Target, the sulfurtransferase complex subunit TusB from Hahella: MVLHIFNKGIRHRELLKTCAELIGPDDSLLLIEDGVIWAKEHRENALIQGLLDAGVKVYALKEDLMARGIAAADAIAIADYAQFVELTERHPRSVSWF

Starting binder, a nanobody of 119 residues: QVKLQESGGGLVQPGESLTLSCAVSVRFSRPYIMGWYRQAPGKQREMVASISDAGITDYLDSVKGRFTVSRDNTKNTVKLQMNSLKPEDTAIYYCNALLISEGSAQFYWGQGTQVTVSS

The two are predicted to dock like this:
């Protein structure tokens, strides 16, 4: 069980692709900073949809969504700061994709 | 290394105010989000207030309207103004901070400061 933390926006699609290839079904993805752009409603976002279809839990940080005026898609879980702390405590390892 | 230093705790009577302060010692980064947690004896730790570098705040419902979190990004400090204190606010208050740098996102915790509101 690994928490993958991703902070890069649209210009780093290849980094997200690499992340998605390494994520296991018991792992979680947390989108923070500019990375929350990937949480937007877009039915043709193959990378995020592929993770969701594989049963990977995908989160976006509430504070970053609010700061950028982004509405997360229904399938994306919104995590506030307290939940971010809890996620890092529940996962034995975390990996930052920065 | 990153160090968090809390100050401002103490013993007060119900209805009084305290200001907690926390300084985050960093060289080349700014805390992304800073916050205050508290833990009373026999209770689970709970988040009291948080503030992002963009100024987005959040509060525990039971302290809304009484507590105000603020930060000074030039000094990397976070403050918690606690007004209208009640005995149920008695706890150890912990500062925490999220730092994001190249290749890492890390949480740091202070040692805590005691706030006691006499019953």
């Amino acid at each position: 069980m690994v928490l993958h933390i991703f902070n890069k926006g649209i210009r780093h699609r290849e980094l997200l692709k690499t992340c998605a290839e390494l994520i296991g079904p018991d792992d979680s993805l947390l989108l923070i900073e500019d990375g929350v752009i990937w949480a937007k409603e877009h039915r043709e976002n193959a990378l995020i949809q592929g993770l969701l279809d594989a049963g990977v839990k995908v989160y976006a940080l509430k504070e970053d969504l609010m700061a950028r005026g982004i509405a997360a898609a229904d399938a994306i879980a919104i995590a506030d700061y307290a939940q971010f702390v809890e996620l890092t405590e529940r996962h034995p390892r975390s990996v930052s994709w920065f | 290394q990153v160090k968090l230093q809390e100050s401002g705790g103490g013993l007060v009577q119900p209805g009084e105010s305290l200001t907690l302060s926390c300084a985050v010692s960093v060289r080349f980064s700014r805390p992304y989000i800073m916050g205050w947690y508290r833990q009373a004896p026999g209770k689970q730790r709970e988040m009291v207030a948080s503030i992002s570098d963009a100024g987005i705040t959040d509060y525990l419902d039971s302290v809304k309207g009484r507590f105000t979190v603020s930060r000074d990004n030039t000094k990397n400090t976070v403050k918690l103004q606690m007004n209208s204190l009640k005995p149920e606010d008695t706890a150890i208050y912990y500062c925490n901070a999220l730092l994001i740098s190249e290749g890492s996102a890390q949480f740091y915790w202070g040692q805590g400061t005691q706030v006691t509101v006499s019953s």

The site was largely helical. On the target, Y81, F84, V85 and nearby F98 offered hydrophobic surface, while E33, E63, D64, D80 and E89 supplied negative charge. The nanobody met it with all three CDR loops and some framework. Numbering is sequential along each chain, not an antibody scheme, and every substitution is in the nanobody.

All structures and binding effects here are model predictions, not experimental findings. Each candidate was built on the best design so far, called the reference, and compared with it.

The first candidate combined N96V, G103H and S104L in CDR3. N96 had packed against and hydrogen-bonded to target Y81, while G103 and S104 only grazed target S96 and F98. Benchmarked against the reference, it ranked about equally for predicted binding and was not kept. V96 made a backbone hydrogen bond to Y81, as did the nanobody's I33, perhaps offsetting the lost amide. H103 and L104 stayed peripheral.

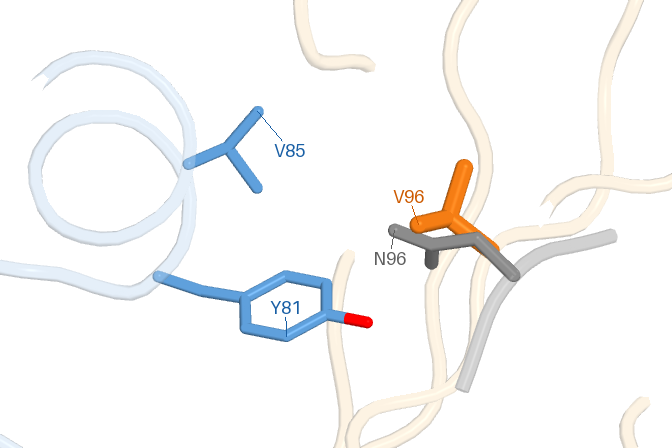
N96V beside target Y81 and V85, with the old side chain gray, the new one orange and target residues blue. Only one of the repeated predictions is pictured each time, with dashes for its possible hydrogen bonds; some don't hold up in repeat predictions, and the text doesn't count them.

Next came I100R, S101W and F107Y. I100 had rested on target I32, E33 and F98, S101 had brushed F98, and F107 had covered target Y81, F84, V85 and T88. The predicted effect on binding was strongly detrimental. No reliable pose emerged, so there were no new contacts to read. Adding charge, bulk and a hydroxyl along a mostly nonpolar surface may have been too much.

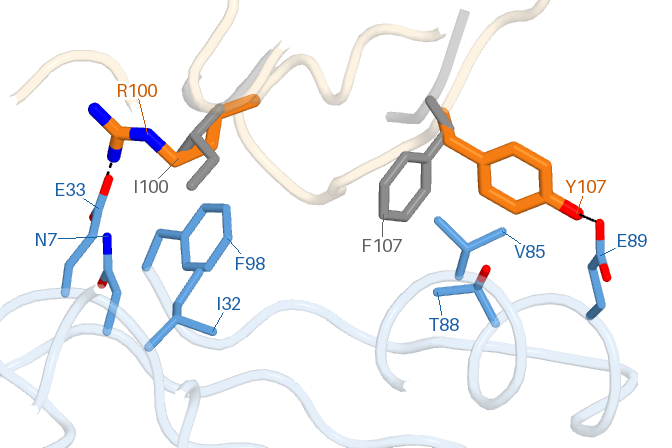
F107Y and I100R with target I32, E33, V85, T88 and F98.

N96I and S104Y replaced the asparagine bonded to target Y81 and a serine at the fringe of target S96 and F98. Against the reference, this pair was predicted to lose heavily. The model could not place it with confidence. Valine and leucine had been tolerated here, so these larger residues may have exceeded the available room.

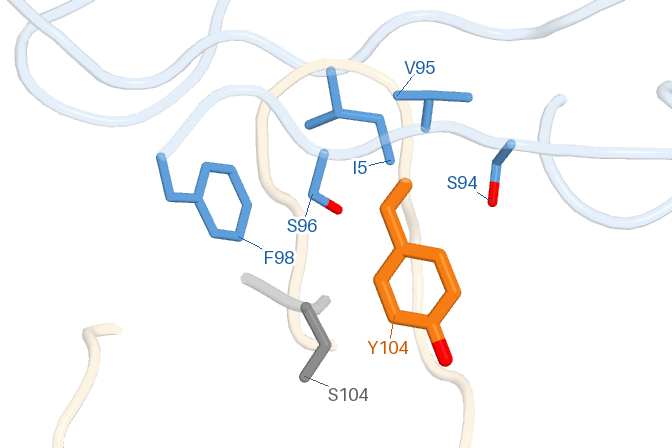
S104Y, laid onto the earlier design's pose, near target I5, S96 and F98.

S50W and A97W altered a CDR2 serine lying against target Y81 and a CDR3 alanine that scarcely reached it. Compared with the reference, they were predicted to reduce affinity sharply. The pose was again uncertain. Two tryptophans in place of small residues plausibly crowded the interface or the nanobody's own fold.

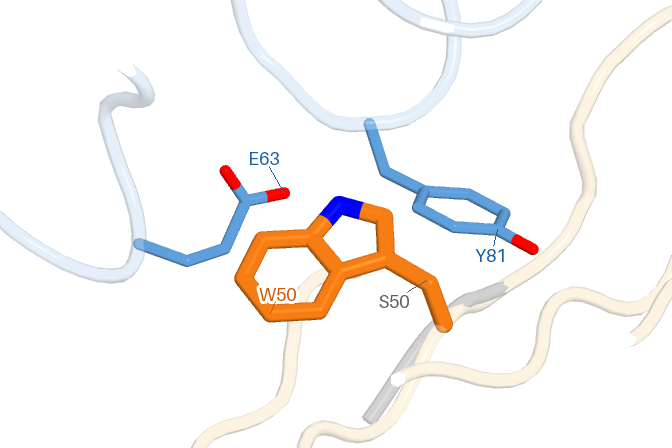
S50W near target E63 and Y81.

Another candidate carried A54L, G103D and A105L. A54, in CDR2, had barely reached target A67, G103 had skirted target S96 and F98, and A105 had packed on F98. It ranked higher for predicted binding and became the reference. L54 now packed on A67, and L105 reached target I5 and F84 as well as F98, while D103 remained marginal. The nanobody's R30 also gained a salt bridge to target E33. The leucines probably filled hydrophobic space that alanine left empty, though no substitution was tested alone.

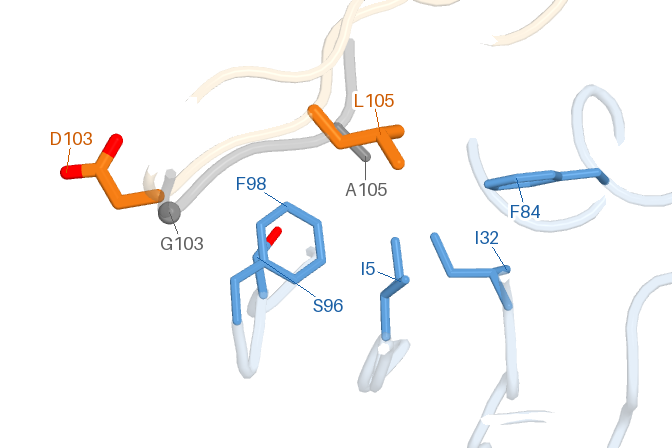
A105L and G103D with target I5, F84, S96 and F98.

R30P, L54E and L98I changed the CDR1 arginine paired with target E33, the leucine on target A67, and a CDR3 leucine on target Y81 and F84. Their computed effect on binding was very unfavorable. P30 made no steady contact, although I98 retained both partners and E54 kept A67 while pairing with target R68. The nanobody's N96 and F107 stopped packing on Y81. The new salt bridge apparently could not repay the losses at E33 and Y81.

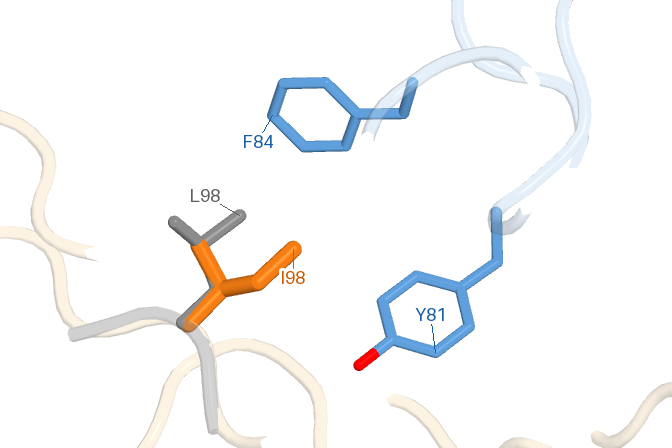
L98I against target Y81 and F84.

L54Y and F107H followed, at the leucine on target A67 and the phenylalanine spanning target Y81, F84, V85 and T88. In the prediction, they lost to the reference by a wide margin. Y54 still packed on A67, but H107 made only a hydrogen bond to T88. Trading broad hydrophobic contact for a polar bond was the likelier cost.

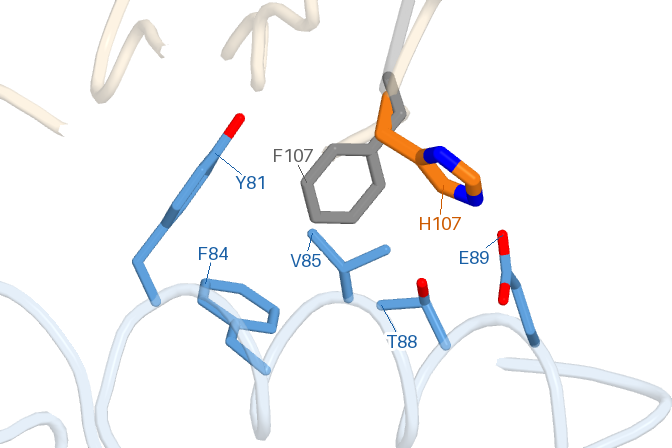
F107H among target Y81, F84, V85 and T88.

N96R and D103M replaced the hydrogen-bonding partner of target Y81 and the aspartate skirting target S96 and F98. They were expected to weaken binding greatly. R96 left Y81 and only brushed target V85 and T88, while M103 added little. The nanobody's L54 and I56 lost their packing on target A67 and M66, respectively. A long, charged side chain at 96 may have unseated the binder.

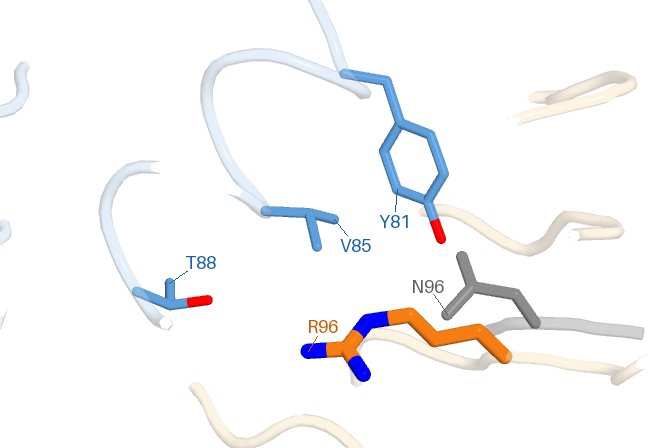
N96R near target Y81, V85 and T88.

E102S and F107I changed a glutamate just touching target F98 and the ring over target Y81, F84, V85 and T88. This candidate outranked the reference in predicted binding and replaced it. S102 stayed at the edge, and I107 packed only on V85 and T88. However, the nanobody's framework Y37 and M47 now reached Y81, and its Y32 reached target L61. A smaller, still nonpolar residue may have allowed closer seating, and removing a negative charge near an acidic target may also have helped.

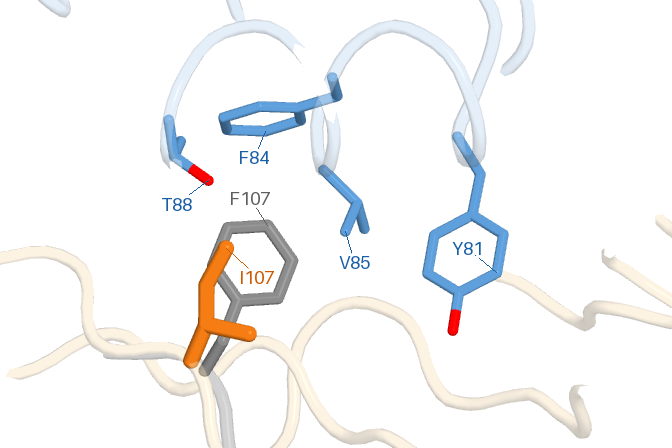
F107I with target Y81, F84, V85 and T88.

D103S and L105I came next. D103 had hardly touched target S96 and F98, whereas L105 had packed on target F84 and F98 and made a backbone hydrogen bond to S96. The predicted effect was detrimental. S103 was equally peripheral. I105 packed on target I5, F84 and F98 but lacked the hydrogen bond, and the nanobody's I100 lost F98. Branching next to the backbone may have shifted the loop.

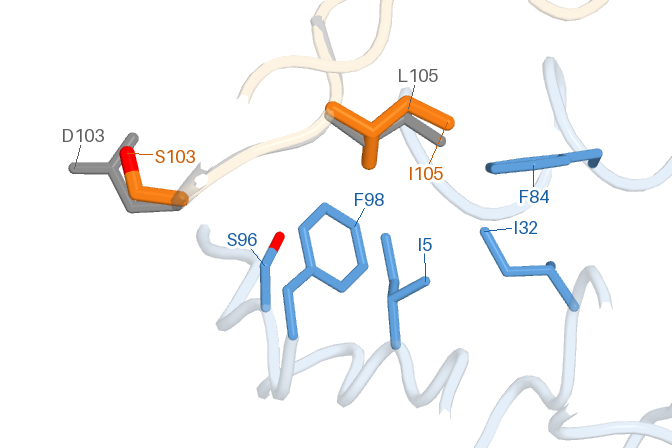
L105I and D103S near target I5, F84, S96 and F98.

In CDR2, S52G and L54V replaced a serine grazing target E63 and the leucine on target A67. The pair was modelled to bind far less well than the reference. G52 had no steady contact, V54 scarcely reached A67, and the nanobody's Y37 and M47 came off target Y81. Valine was probably too short, and glycine may have loosened the loop.

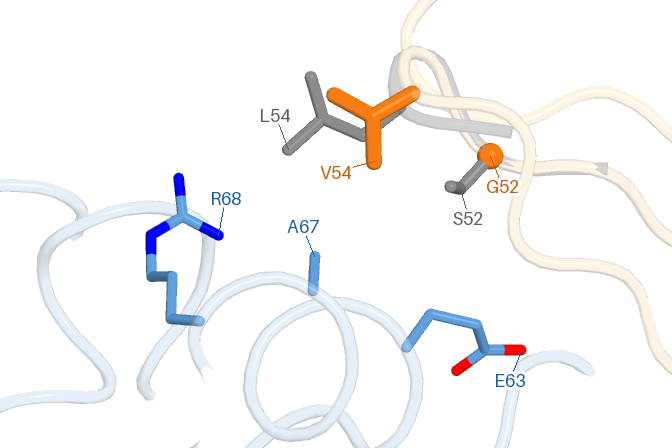
L54V and S52G near target E63, A67 and R68.

D53R, I56E and D58I also lay in CDR2. D53 had sat near like charges on target E33 and D64, and D58 near those on target E63 and D80. I56 had packed on target E63, M66 and A67. Together they were predicted to cut affinity severely. R53 barely met E33, and the nanobody's R30 lost its salt bridge there. E56 kept M66 and A67 but lost E63, while I58 packed on target K62 and E63. Any relief from repulsion was perhaps outweighed by the lost bridge and a new acid near E63.

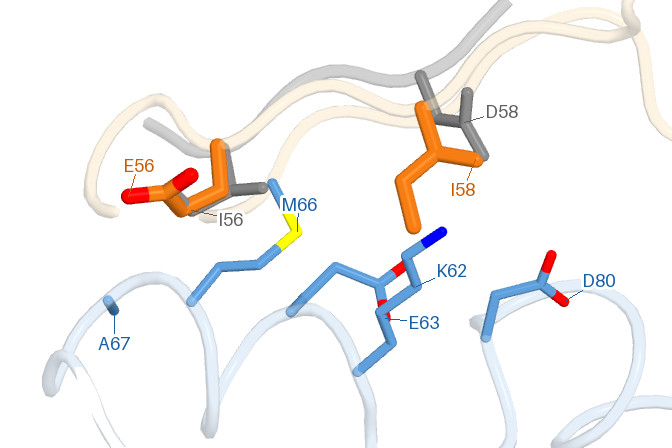
I56E and D58I with target K62, E63, M66, A67 and D80.

R30N, S52P and L54Q changed the residues that bridged to target E33, grazed target E63 and packed on target A67, respectively. This candidate ranked far below the reference for predicted binding. P52 packed on E63, but neither N30 nor Q54 held a steady contact. Losing both a salt bridge and a hydrophobic contact probably accounted for the decline.

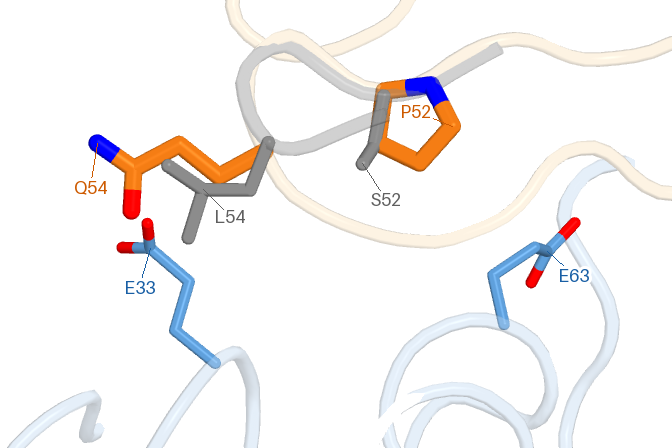
L54Q and S52P near target E33 and E63, with the old binder laid onto the new pose.

M34L and L98A altered a CDR1 methionine that barely met target Y81 and the leucine on target Y81 and F84. Their predicted effect was favorable, and this candidate became the reference. L34 had no steady contact. A98 packed on Y81 and hydrogen-bonded to it through the backbone. The nanobody's I107 gained F84, although its Y37 and M47 left Y81. Alanine may have let CDR3 settle closer, but an internal effect of L34 could not be excluded.

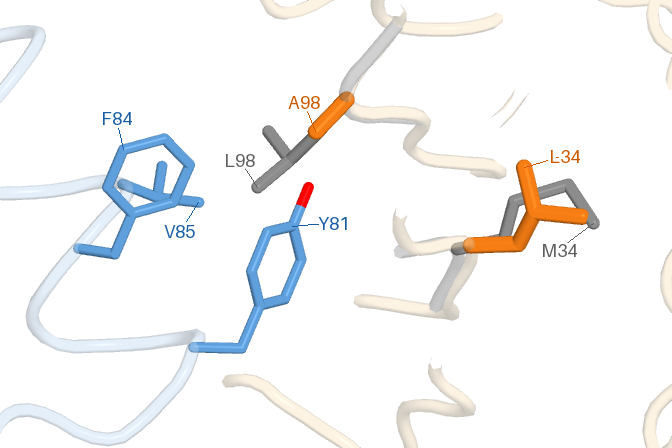
L98A and M34L near target Y81, F84 and V85.

S52Y, D58R and I107V replaced the serine grazing target E63, the aspartate near target E63 and D80, and the isoleucine on target F84 and T88. The candidate was predicted to lose to the reference. Y52 packed on target E63 and D64 and hydrogen-bonded to D64, while V107 kept both partners. R58 formed a salt bridge with D80 but approached the positive target K62, and the nanobody's L54 lost target A67. That repulsion and lost packing may have outweighed the new bonds.

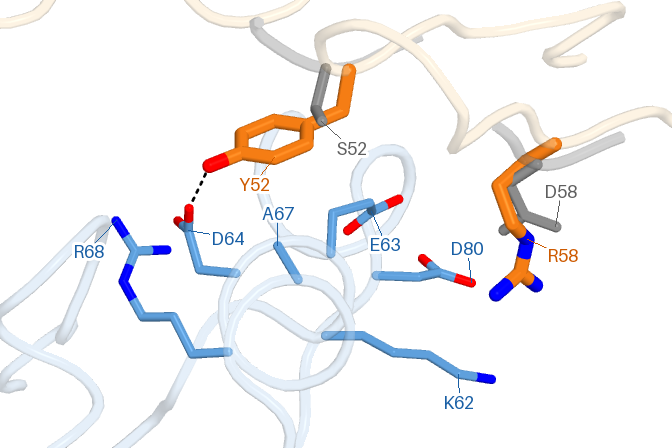
D58R and S52Y with target K62, E63, D64, A67 and D80.

I33V and D103E changed a CDR1 isoleucine on target Y81 and the aspartate at the margin of target S96 and F98. They were predicted to leave affinity about the same, and the reference stayed. V33 still packed on Y81 and E103 remained peripheral, as one might expect of such conservative changes.

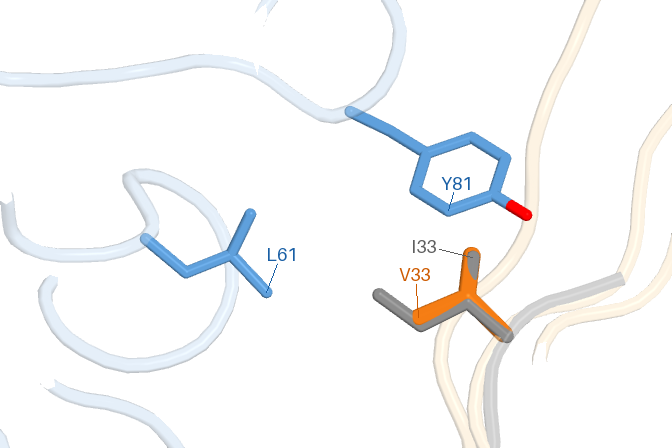
I33V beside target L61 and Y81.

The best design overall carried M34L, A54L, L98A, E102S, G103D, A105L and F107I. It was predicted to bind far better than the starting nanobody, with a confidently modelled interface.

Its sequence: QVKLQESGGGLVQPGESLTLSCAVSVRFSRPYILGWYRQAPGKQREMVASISDLGITDYLDSVKGRFTVSRDNTKNTVKLQMNSLKPEDTAIYYCNAALISSDSLQIYWGQGTQVTVSS

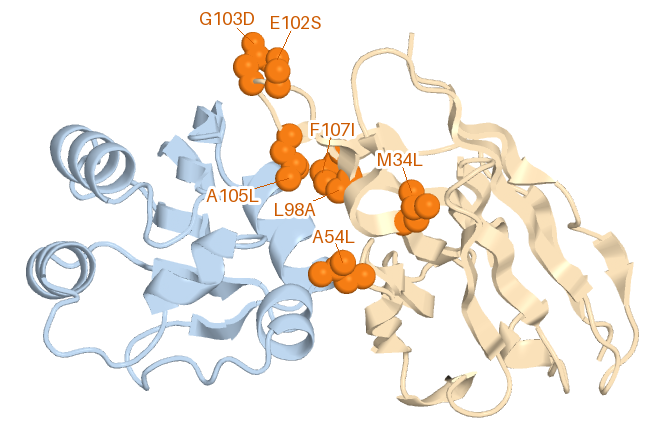
The final complex, with the target pale blue, the binder pale orange and side chains that differ from the start as orange spheres.

Since substitutions always came in groups, preferences at single positions remain inferences. The predictions favor a close fit around target Y81, supplied by the nanobody's I33, S50, N96 and a small A98. Beside it, they favor aliphatic side chains on target F84, T88 and F98, namely the nanobody's I100, L105 and I107, with its W109 on target V85. CDR2 did best with L54 and I56 covering target A67 and M66. On the acidic rim, the best design kept the nanobody's R30 paired with target E33, its R45 with target E89, and its Y32 hydrogen-bonded to target D64.

The predictions argue against bulky residues at nanobody positions 50, 96 and 97, polar rings at 107, and giving up R30 or L54. They also caution against buying a new salt bridge or hydrogen bond at the cost of existing hydrophobic packing.